The target is chalcone--flavanone isomerase from Phaseolus vulgaris.

Target sequence: MATAPTITDVQVEFLHFPAVVTSPATAKTYFLGGAGERGLTIEGKFIKFTAIGVYLEDKAVASLATKWKGKPSEELINTLDFYRDIISGPFEKLIRGSKILQLSGTEYSRKVMENCVAHLKSVGTYGDAEAKGIEEFAEAFKKVNFPPGASVFYRQSPDGILGLSFSEDATIPGEEAVVIENKAVSAAVLETMIGEHAVSPDLKRSLASRLPAVLNGGIIV

Starting binder sequence: GRPPVTPASRRSARALARRIDRKLAKVEAKIAATEAREGDPKGEYSDAQLEILGQLRPLLVELQAHPNPEAPAVRDAQQRVTDALWSQLN

Predicted starting complex, target first:
Amino acid sequence: MATAPTITDVQVEFLHFPAVVTSPATAKTYFLGGAGERGLTIEGKFIKFTAIGVYLEDKAVASLATKWKGKPSEELINTLDFYRDIISGPFEKLIRGSKILQLSGTEYSRKVMENCVAHLKSVGTYGDAEAKGIEEFAEAFKKVNFPPGASVFYRQSPDGILGLSFSEDATIPGEEAVVIENKAVSAAVLETMIGEHAVSPDLKRSLASRLPAVLNGGIIV
Amino acid sequence: GRPPVTPASRRSARALARRIDRKLAKVEAKIAATEAREGDPKGEYSDAQLEILGQLRPLLVELQAHPNPEAPAVRDAQQRVTDALWSQLN
């Protein structure tokens, strides 16, 4: 008898987030820790711009379980250190930002960069090296366009590497368009998404709701 | 595999896009003037931002309601409007 997997696929609008992916760029396998929408409410109507999926290396399970196993979702959603341990944990993250509404690469990345710089300044880690990393980030998006369904992938290594790649759909590219080597910059993107001033409360809820089962000994399919 | 677009559909799409472009140009100028003058912390939308958002959202709705929303003129106008809306997110 087959049993239901602990981690399941997520559907956000027409965008499918598989529970498990393998990146041809790294040959690593990642499981979907959470997925959520990013949007804006205007006059009571929520306009959905993007869907964000946070994929984690398998070794994130053992790392996070040390402190967070047995904690219920309601506790995790309200615990800043839970999200800090995801952002800073000694495991790789692969973050998929897929577009529900079309966006130019320049305007999409400008907002992401603004939020990253604001975070880096707020924690006192924005110097010349980080500014150069942000410039490399901006340059990578200059000739990119995001029709609906197109994706950016951010690979954050625990060694302070941020790899960027782009796809017209959900396919993870075999090569990264740019690799930025800066510890503070490498974590900044995910920090803006799930940190203290997160741009996607929906994504934070998803992580808190999905991870307990995995940490309590669930199986990733 | 997209269905062909009729000549009348293309004329309608271009007319809508031109009308949207005129309205959008005014809103974009307001965005630029507002951003140049605000030192606002992230987290709350100012009255000026709420006004901008209120002017942009109907434009997107109108473009999405066009009978051929995949027409190049409509897609291009949609992207300009969605970029403008995106620029206002925290």

None of these binders has been made or assayed, so every structure and binding effect here is a prediction.

What happens when the starting binder, the first parent sequence, receives Q78E, Q79M and N90P?

Computed binding goes down sharply. In the parent sequence, Q78 hydrogen-bonds to target Q102, Q79 to target N145, and the backbone of N90 to target R38. The variant cannot be placed reliably on the target, so its contacts do not reveal which change is responsible.

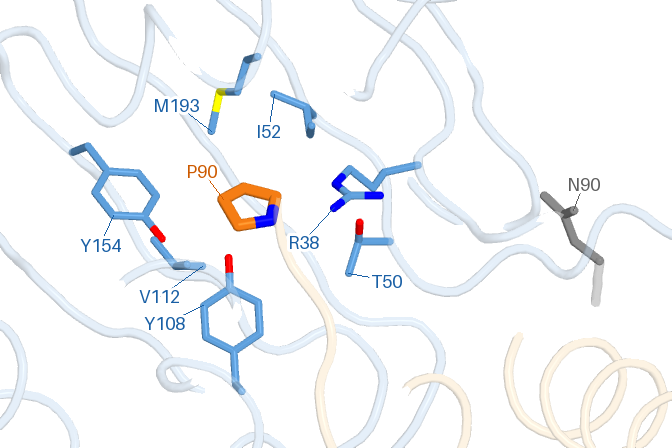
N90P near target R38, T50 and Y108, with the parent overlaid on the new pose; old side chains are gray, new ones orange and target residues blue. In every panel, a dashed line is a polar contact in that particular model; a bond that most other predictions lack is treated as absent in the text.

How does Q79M fare alongside S87G?

Predicted binding is essentially unchanged, and the parent sequence stays. In binder helix 3, M79 lies against target Q102, L103 and S104 as glutamine does, and trades the hydrogen bond to N145 for packing. G87 loses a backbone hydrogen bond to target K111. Either both changes matter little or their effects cancel.

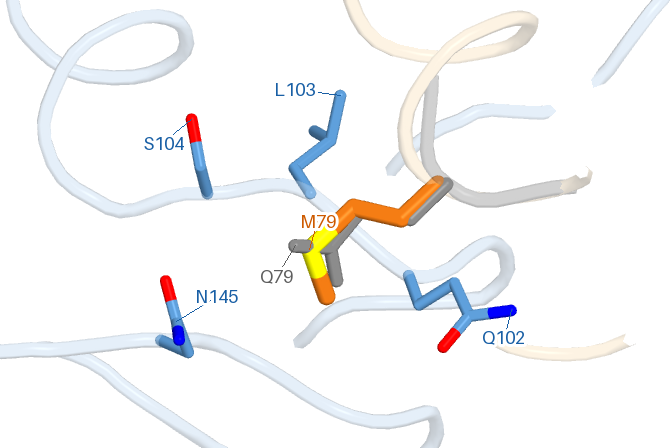
Q79M beside target Q102, L103, S104 and N145.

What if Q79M comes with Q78E and T82V?

This variant is expected to be a much weaker binder and is set aside. The original T82, in helix 3, touches target L101 and hydrogen-bonds to the backbone of Q102. Valine has no hydroxyl for that bond, but without a trustworthy pose the cause remains open.

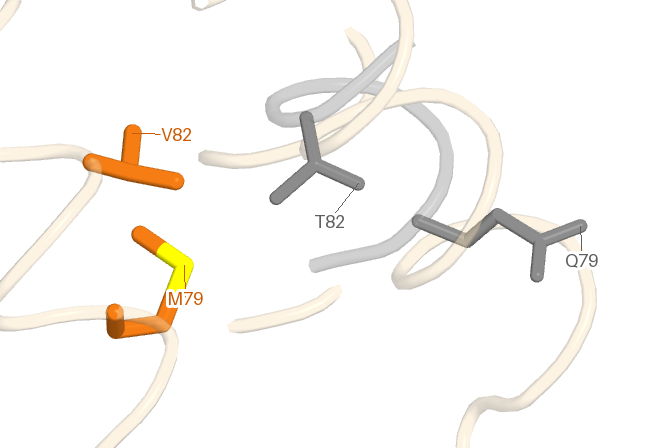
Q79M and T82V, with the parent overlaid on the new pose.

What does N90P do alone?

It is predicted to be neutral and is not kept. At the binder's C-terminus, proline preserves the backbone hydrogen bond to target R38 and adds one to N115. Since the main chain makes these bonds, the asparagine side chain is probably dispensable.

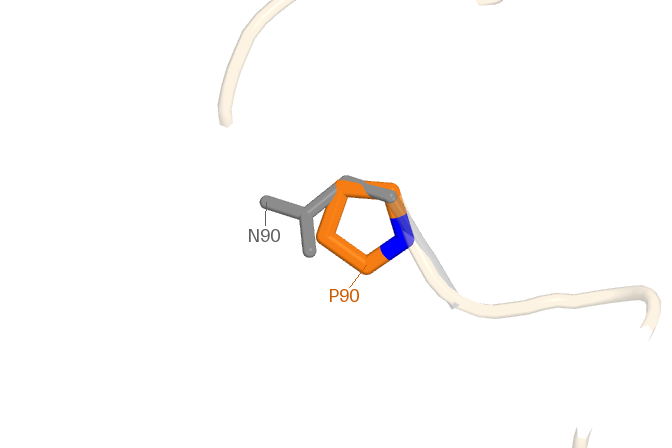
N90P in the binder.

And the pair Q79M and T82V?

Predicted affinity decreases greatly, again with no dependable pose, and the parent sequence stands. Q78E is therefore not needed for a loss of this size. The pair removes side-chain hydrogen bonds to target N145 and Q102, and losing both may be more than this parent tolerates.

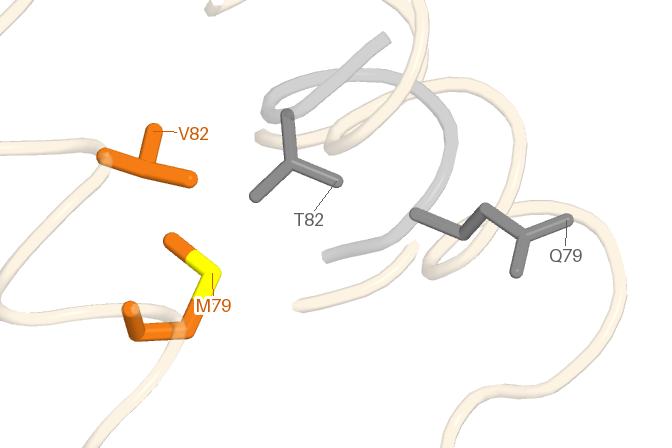
The Q79M and T82V pair, with the parent superimposed on the new pose.

What comes of combining R57I, R75N and D83K?

Predicted binding is reduced, so none is retained. In helix 2, I57 packs against target L40, I42 and I47 and removes a positive charge from beside target K45. In helix 3, N75 loses contact with target Q102, while K83 gains a salt bridge to target E107 but gives up aspartate's hydrogen bonds to S104. Binder Q79 also loses its bond to target N145. The losses along helix 3 plausibly outweigh any gain.

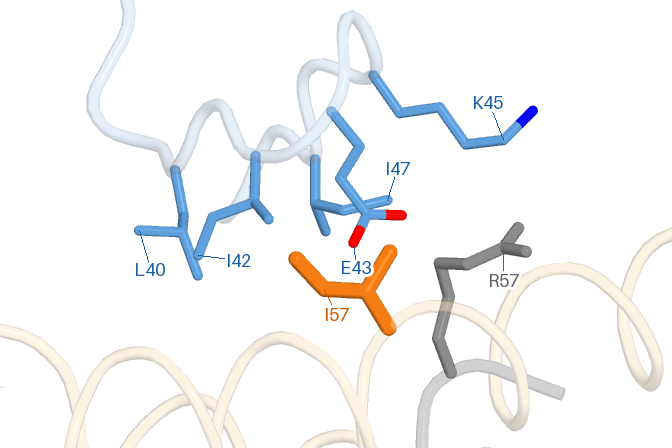
R57I among target L40, I42, E43, K45 and I47.

How does D83Y compare with the parent sequence?

Computed binding goes down, and aspartate stays. Tyrosine rests on target L103 and E107 and still bonds to the backbone of S104, but the second hydrogen bond to that serine disappears. Binder Q79 also stops packing against target Q102 and L103. A small carboxylate able to engage both parts of the serine seems to fit better than a bulky ring.

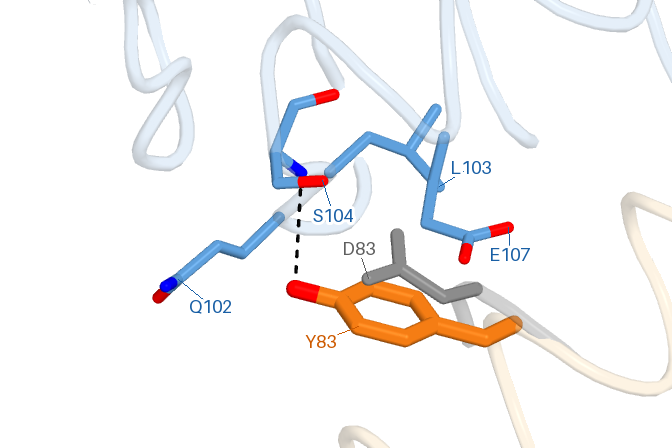
D83Y with target Q102, L103, S104 and E107.

What is the effect of W86L?

The change is predicted to be strongly deleterious and is dropped. From helix 3, W86 sits among target R38, F49, T50, L103, Y108 and K111 and hydrogen-bonds to the backbone of E107 and Y108. Leucine keeps some of the packing, but it reaches neither R38 nor T50 and has no side-chain donor. The site appears to need tryptophan's breadth, its ring NH, or both.

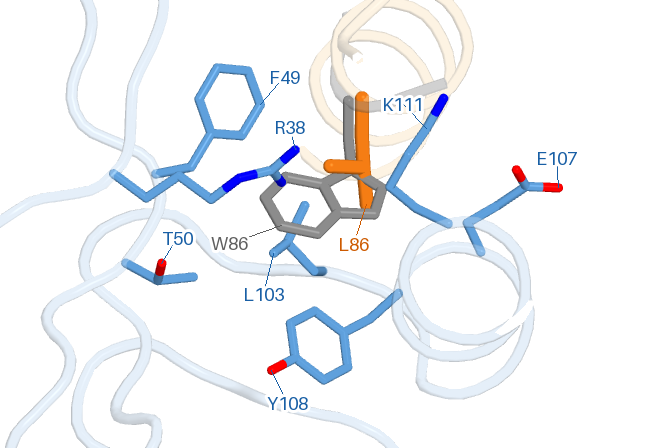
W86L surrounded by target R38, F49, T50, L103, E107, Y108 and K111.

What about L53V with T82L?

Predicted affinity decreases steeply, leaving the parent sequence in place. L53V shortens a helix 2 side chain that touches target L40 and I42, while T82L replaces the hydrogen-bonding threonine beside target L101 with a larger, nonpolar residue. The new pose is too uncertain to show which matters.

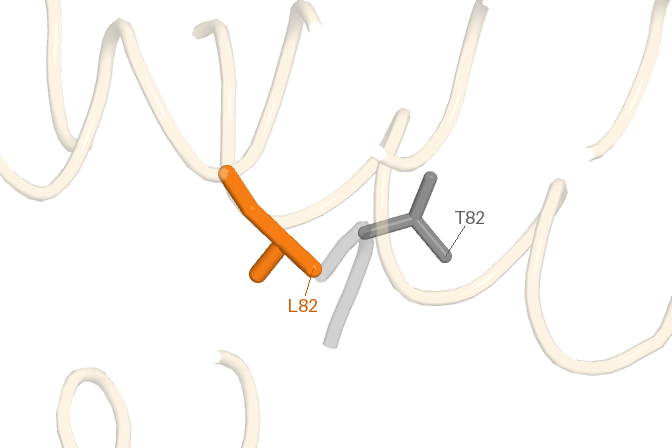
T82L, with the parent overlaid on the new pose.

How does a round of E35R, R57L and T82V turn out?

Predicted binding is improved, and this variant becomes the parent sequence. L57 keeps the contacts with target I42 and I47 without holding a positive charge near K45. V82 gives up the bond to target Q102 but now touches F49 and L103 as well as L101. R35, in helix 1, comes near the like-charged target R110, which is no obvious help. A better match to the hydrophobic surface is a likely explanation, although no single change can be credited.

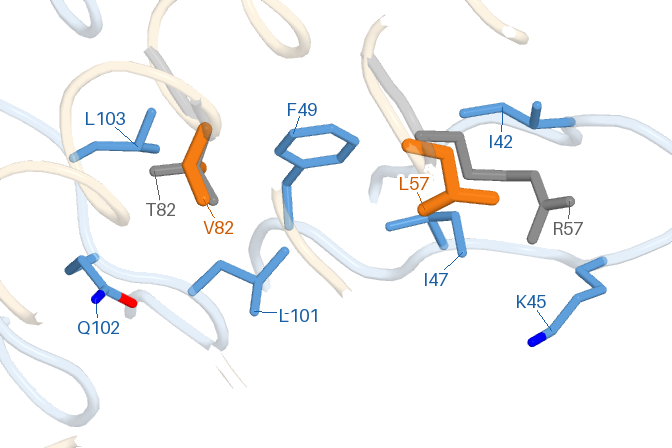
T82V and R57L with target I42, K45, I47, F49, L101 and L103.

What do L57V and R75N do to this parent?

Together they are predicted to be neutral, and neither is adopted. The shorter V57 holds on to target I47 but no longer reaches I42. N75 hydrogen-bonds to target Q102, which arginine only grazes, so a small gain may offset a small loss.

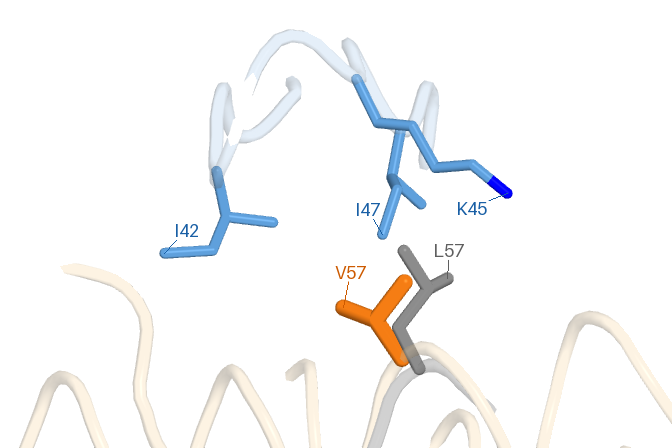
L57V beside target I42, K45 and I47.

How does N90P behave in this background?

Computed binding goes up slightly, and P90 joins the parent sequence. Asparagine and proline both make backbone hydrogen bonds to target R38 and N115 here, so the contacts do not explain the gain. Proline might steady the terminus, though the same change is neutral in the starting binder.

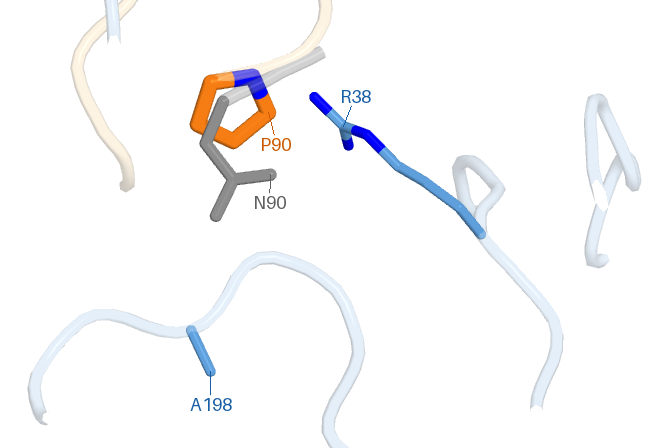
N90P with target R38 and A198.

What follows from Q78L and Q79H?

The variant is expected to be a weaker binder and is not carried forward. L78 loses glutamine's faint contact with target Q102. H79 keeps the packing along target Q102 to S104 and bonds to Q102 and the S104 backbone instead of N145. In helix 2, L53 loses target L40 and L57 loses target I47, which may cost more than is gained from a new salt bridge between binder D40 and target R110.

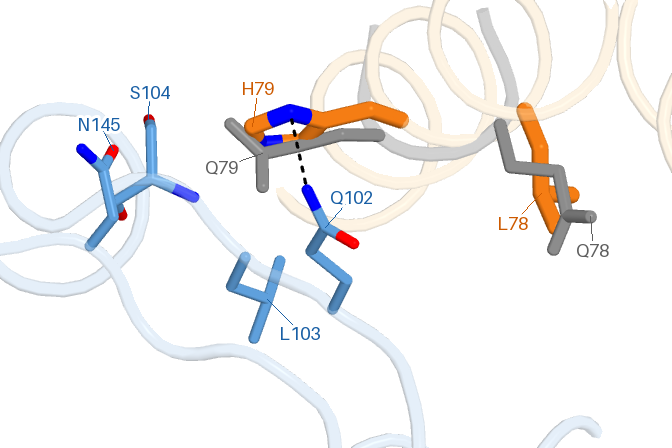
Q79H and Q78L near target Q102, L103, S104 and N145.

Where do L53M, Q79S and D83Y lead?

Predicted affinity decreases, and the parent sequence is kept. M53 touches target L40 and I42 just as leucine does. S79 bonds to target Q102 but loses glutamine's packing along that loop, and Y83 exchanges the hydrogen bonds to target S104 for one to R110. A looser hold on the loop is the probable cause, in keeping with D83Y alone.

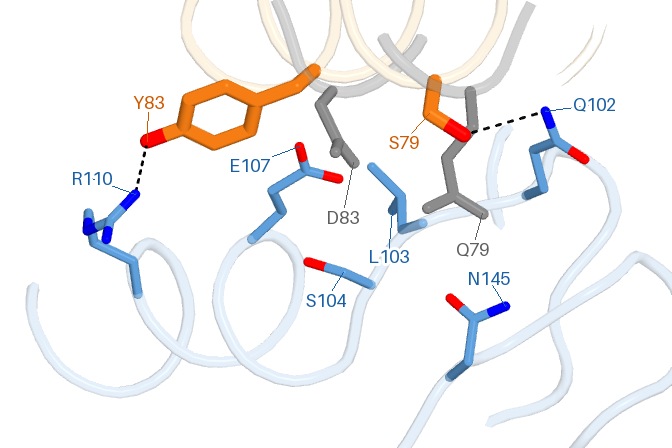
Q79S and D83Y with target Q102, S104, E107, R110 and N145.

What happens with Q79M and P90Q?

Predicted binding is slightly improved, and both enter the parent sequence. M79 covers target Q102, L103, S104 and N145 without glutamine's hydrogen bond. Q90 keeps the backbone bond to target R38 but not the one to N115. These contacts offer no clear reason for the gain. M79 and V82, predicted to be very deleterious together in the starting binder, now coexist, so their effect evidently depends on the surrounding sequence.

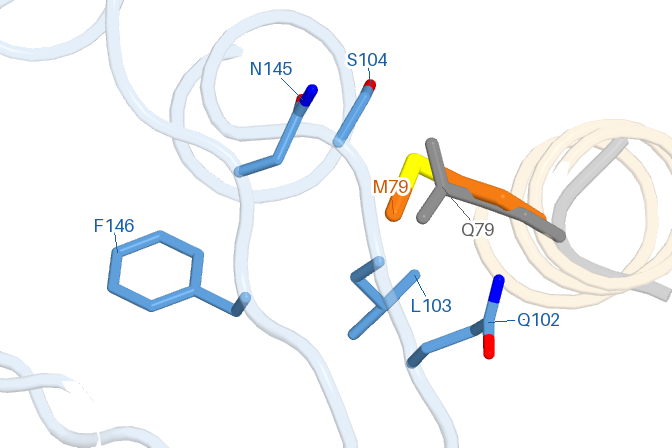
Q79M beside target Q102, L103, S104, N145 and F146.

How do R75Q, V82H and Q90P compare?

Predicted binding is about unchanged, so the parent sequence remains. Q75 and H82 both hydrogen-bond to target Q102, and P90 regains the backbone bond to target N115. However, H82 lacks valine's contacts with target F49 and L103, and helix 2 loses packing against target L40 and I47. The polar gains may roughly balance the hydrophobic losses.

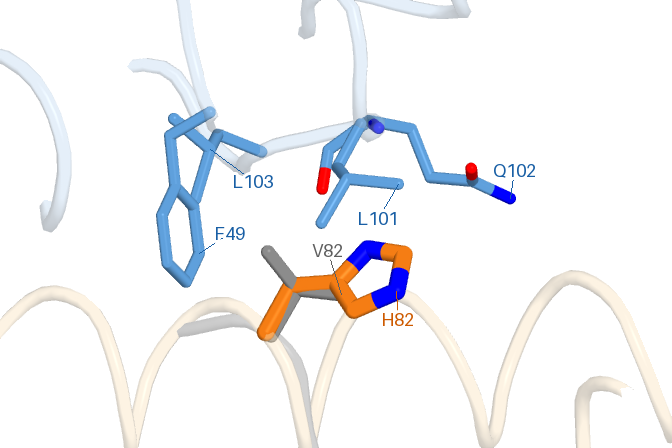
V82H with target F49, L101, Q102 and L103.

What does a round of R75Y and M79Y produce?

Computed binding goes down a long way, and both changes are discarded. Y75 makes a backbone hydrogen bond to target Q102, which arginine only brushes, and Y79 adds target F146 to methionine's contacts. Across the interface, though, binder Y45 and L53 both lose target L40. The two large rings may shift the binder away from that hydrophobic patch.

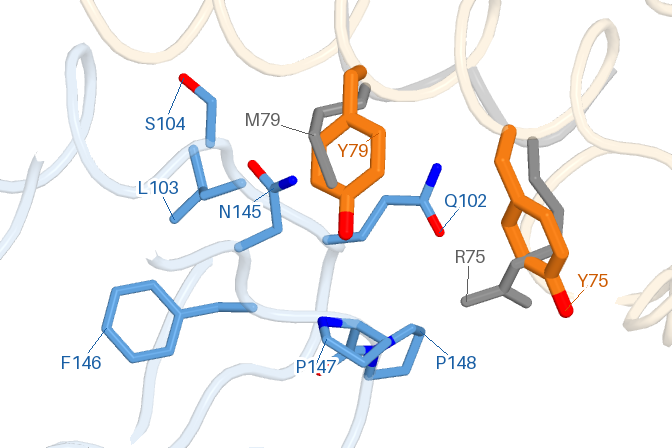
M79Y and R75Y near target Q102, S104, N145, F146, P147 and P148.

Which design ranks highest overall?

It carries E35R, R57L, Q79M, T82V and N90Q relative to the start. It is expected to be a far stronger binder, and its interface is modelled with confidence.

Its sequence: GRPPVTPASRRSARALARRIDRKLAKVEAKIAATRAREGDPKGEYSDAQLEILGQLLPLLVELQAHPNPEAPAVRDAQMRVVDALWSQLQ

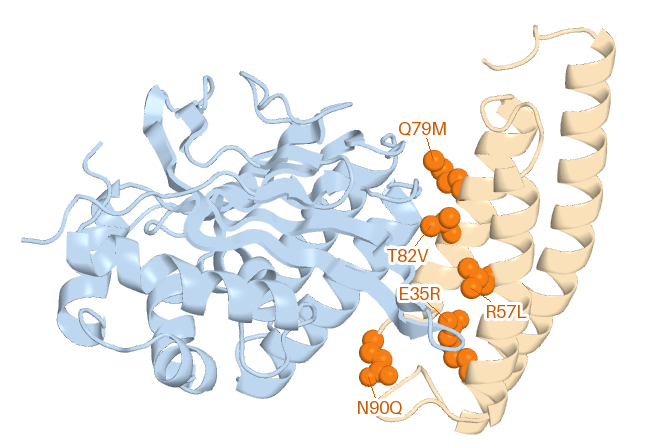
The whole final complex, with the target pale blue, the binder pale orange and side chains that differ from the start as orange spheres.

What does this target want from a binder?

The predictions most clearly favor tryptophan at binder position 86, set among target R38, F49, L103, Y108 and K111, and aspartate at 83 to hydrogen-bond with target S104. They also favor moderately sized nonpolar side chains on the hydrophobic surface: L53 and L57, joined by Y45, over target L40, I42 and I47, and V82, L85 and L89 around target F49. Position 79 suits flexible methionine or glutamine along the target's Q102 to S104 loop, depending on the background. Position 90 reaches target R38 through its backbone and accepts several side chains.

The predictions argue against shrinking W86 or replacing D83 with tyrosine. Less directly, since these come in groups of changes, they disfavor lysine at 83, rings or serine at 79, and a positive charge at 57 beside target K45. Extra contacts on one side of the interface bring no predicted benefit in these rounds when packing against target L40 is lost on the other.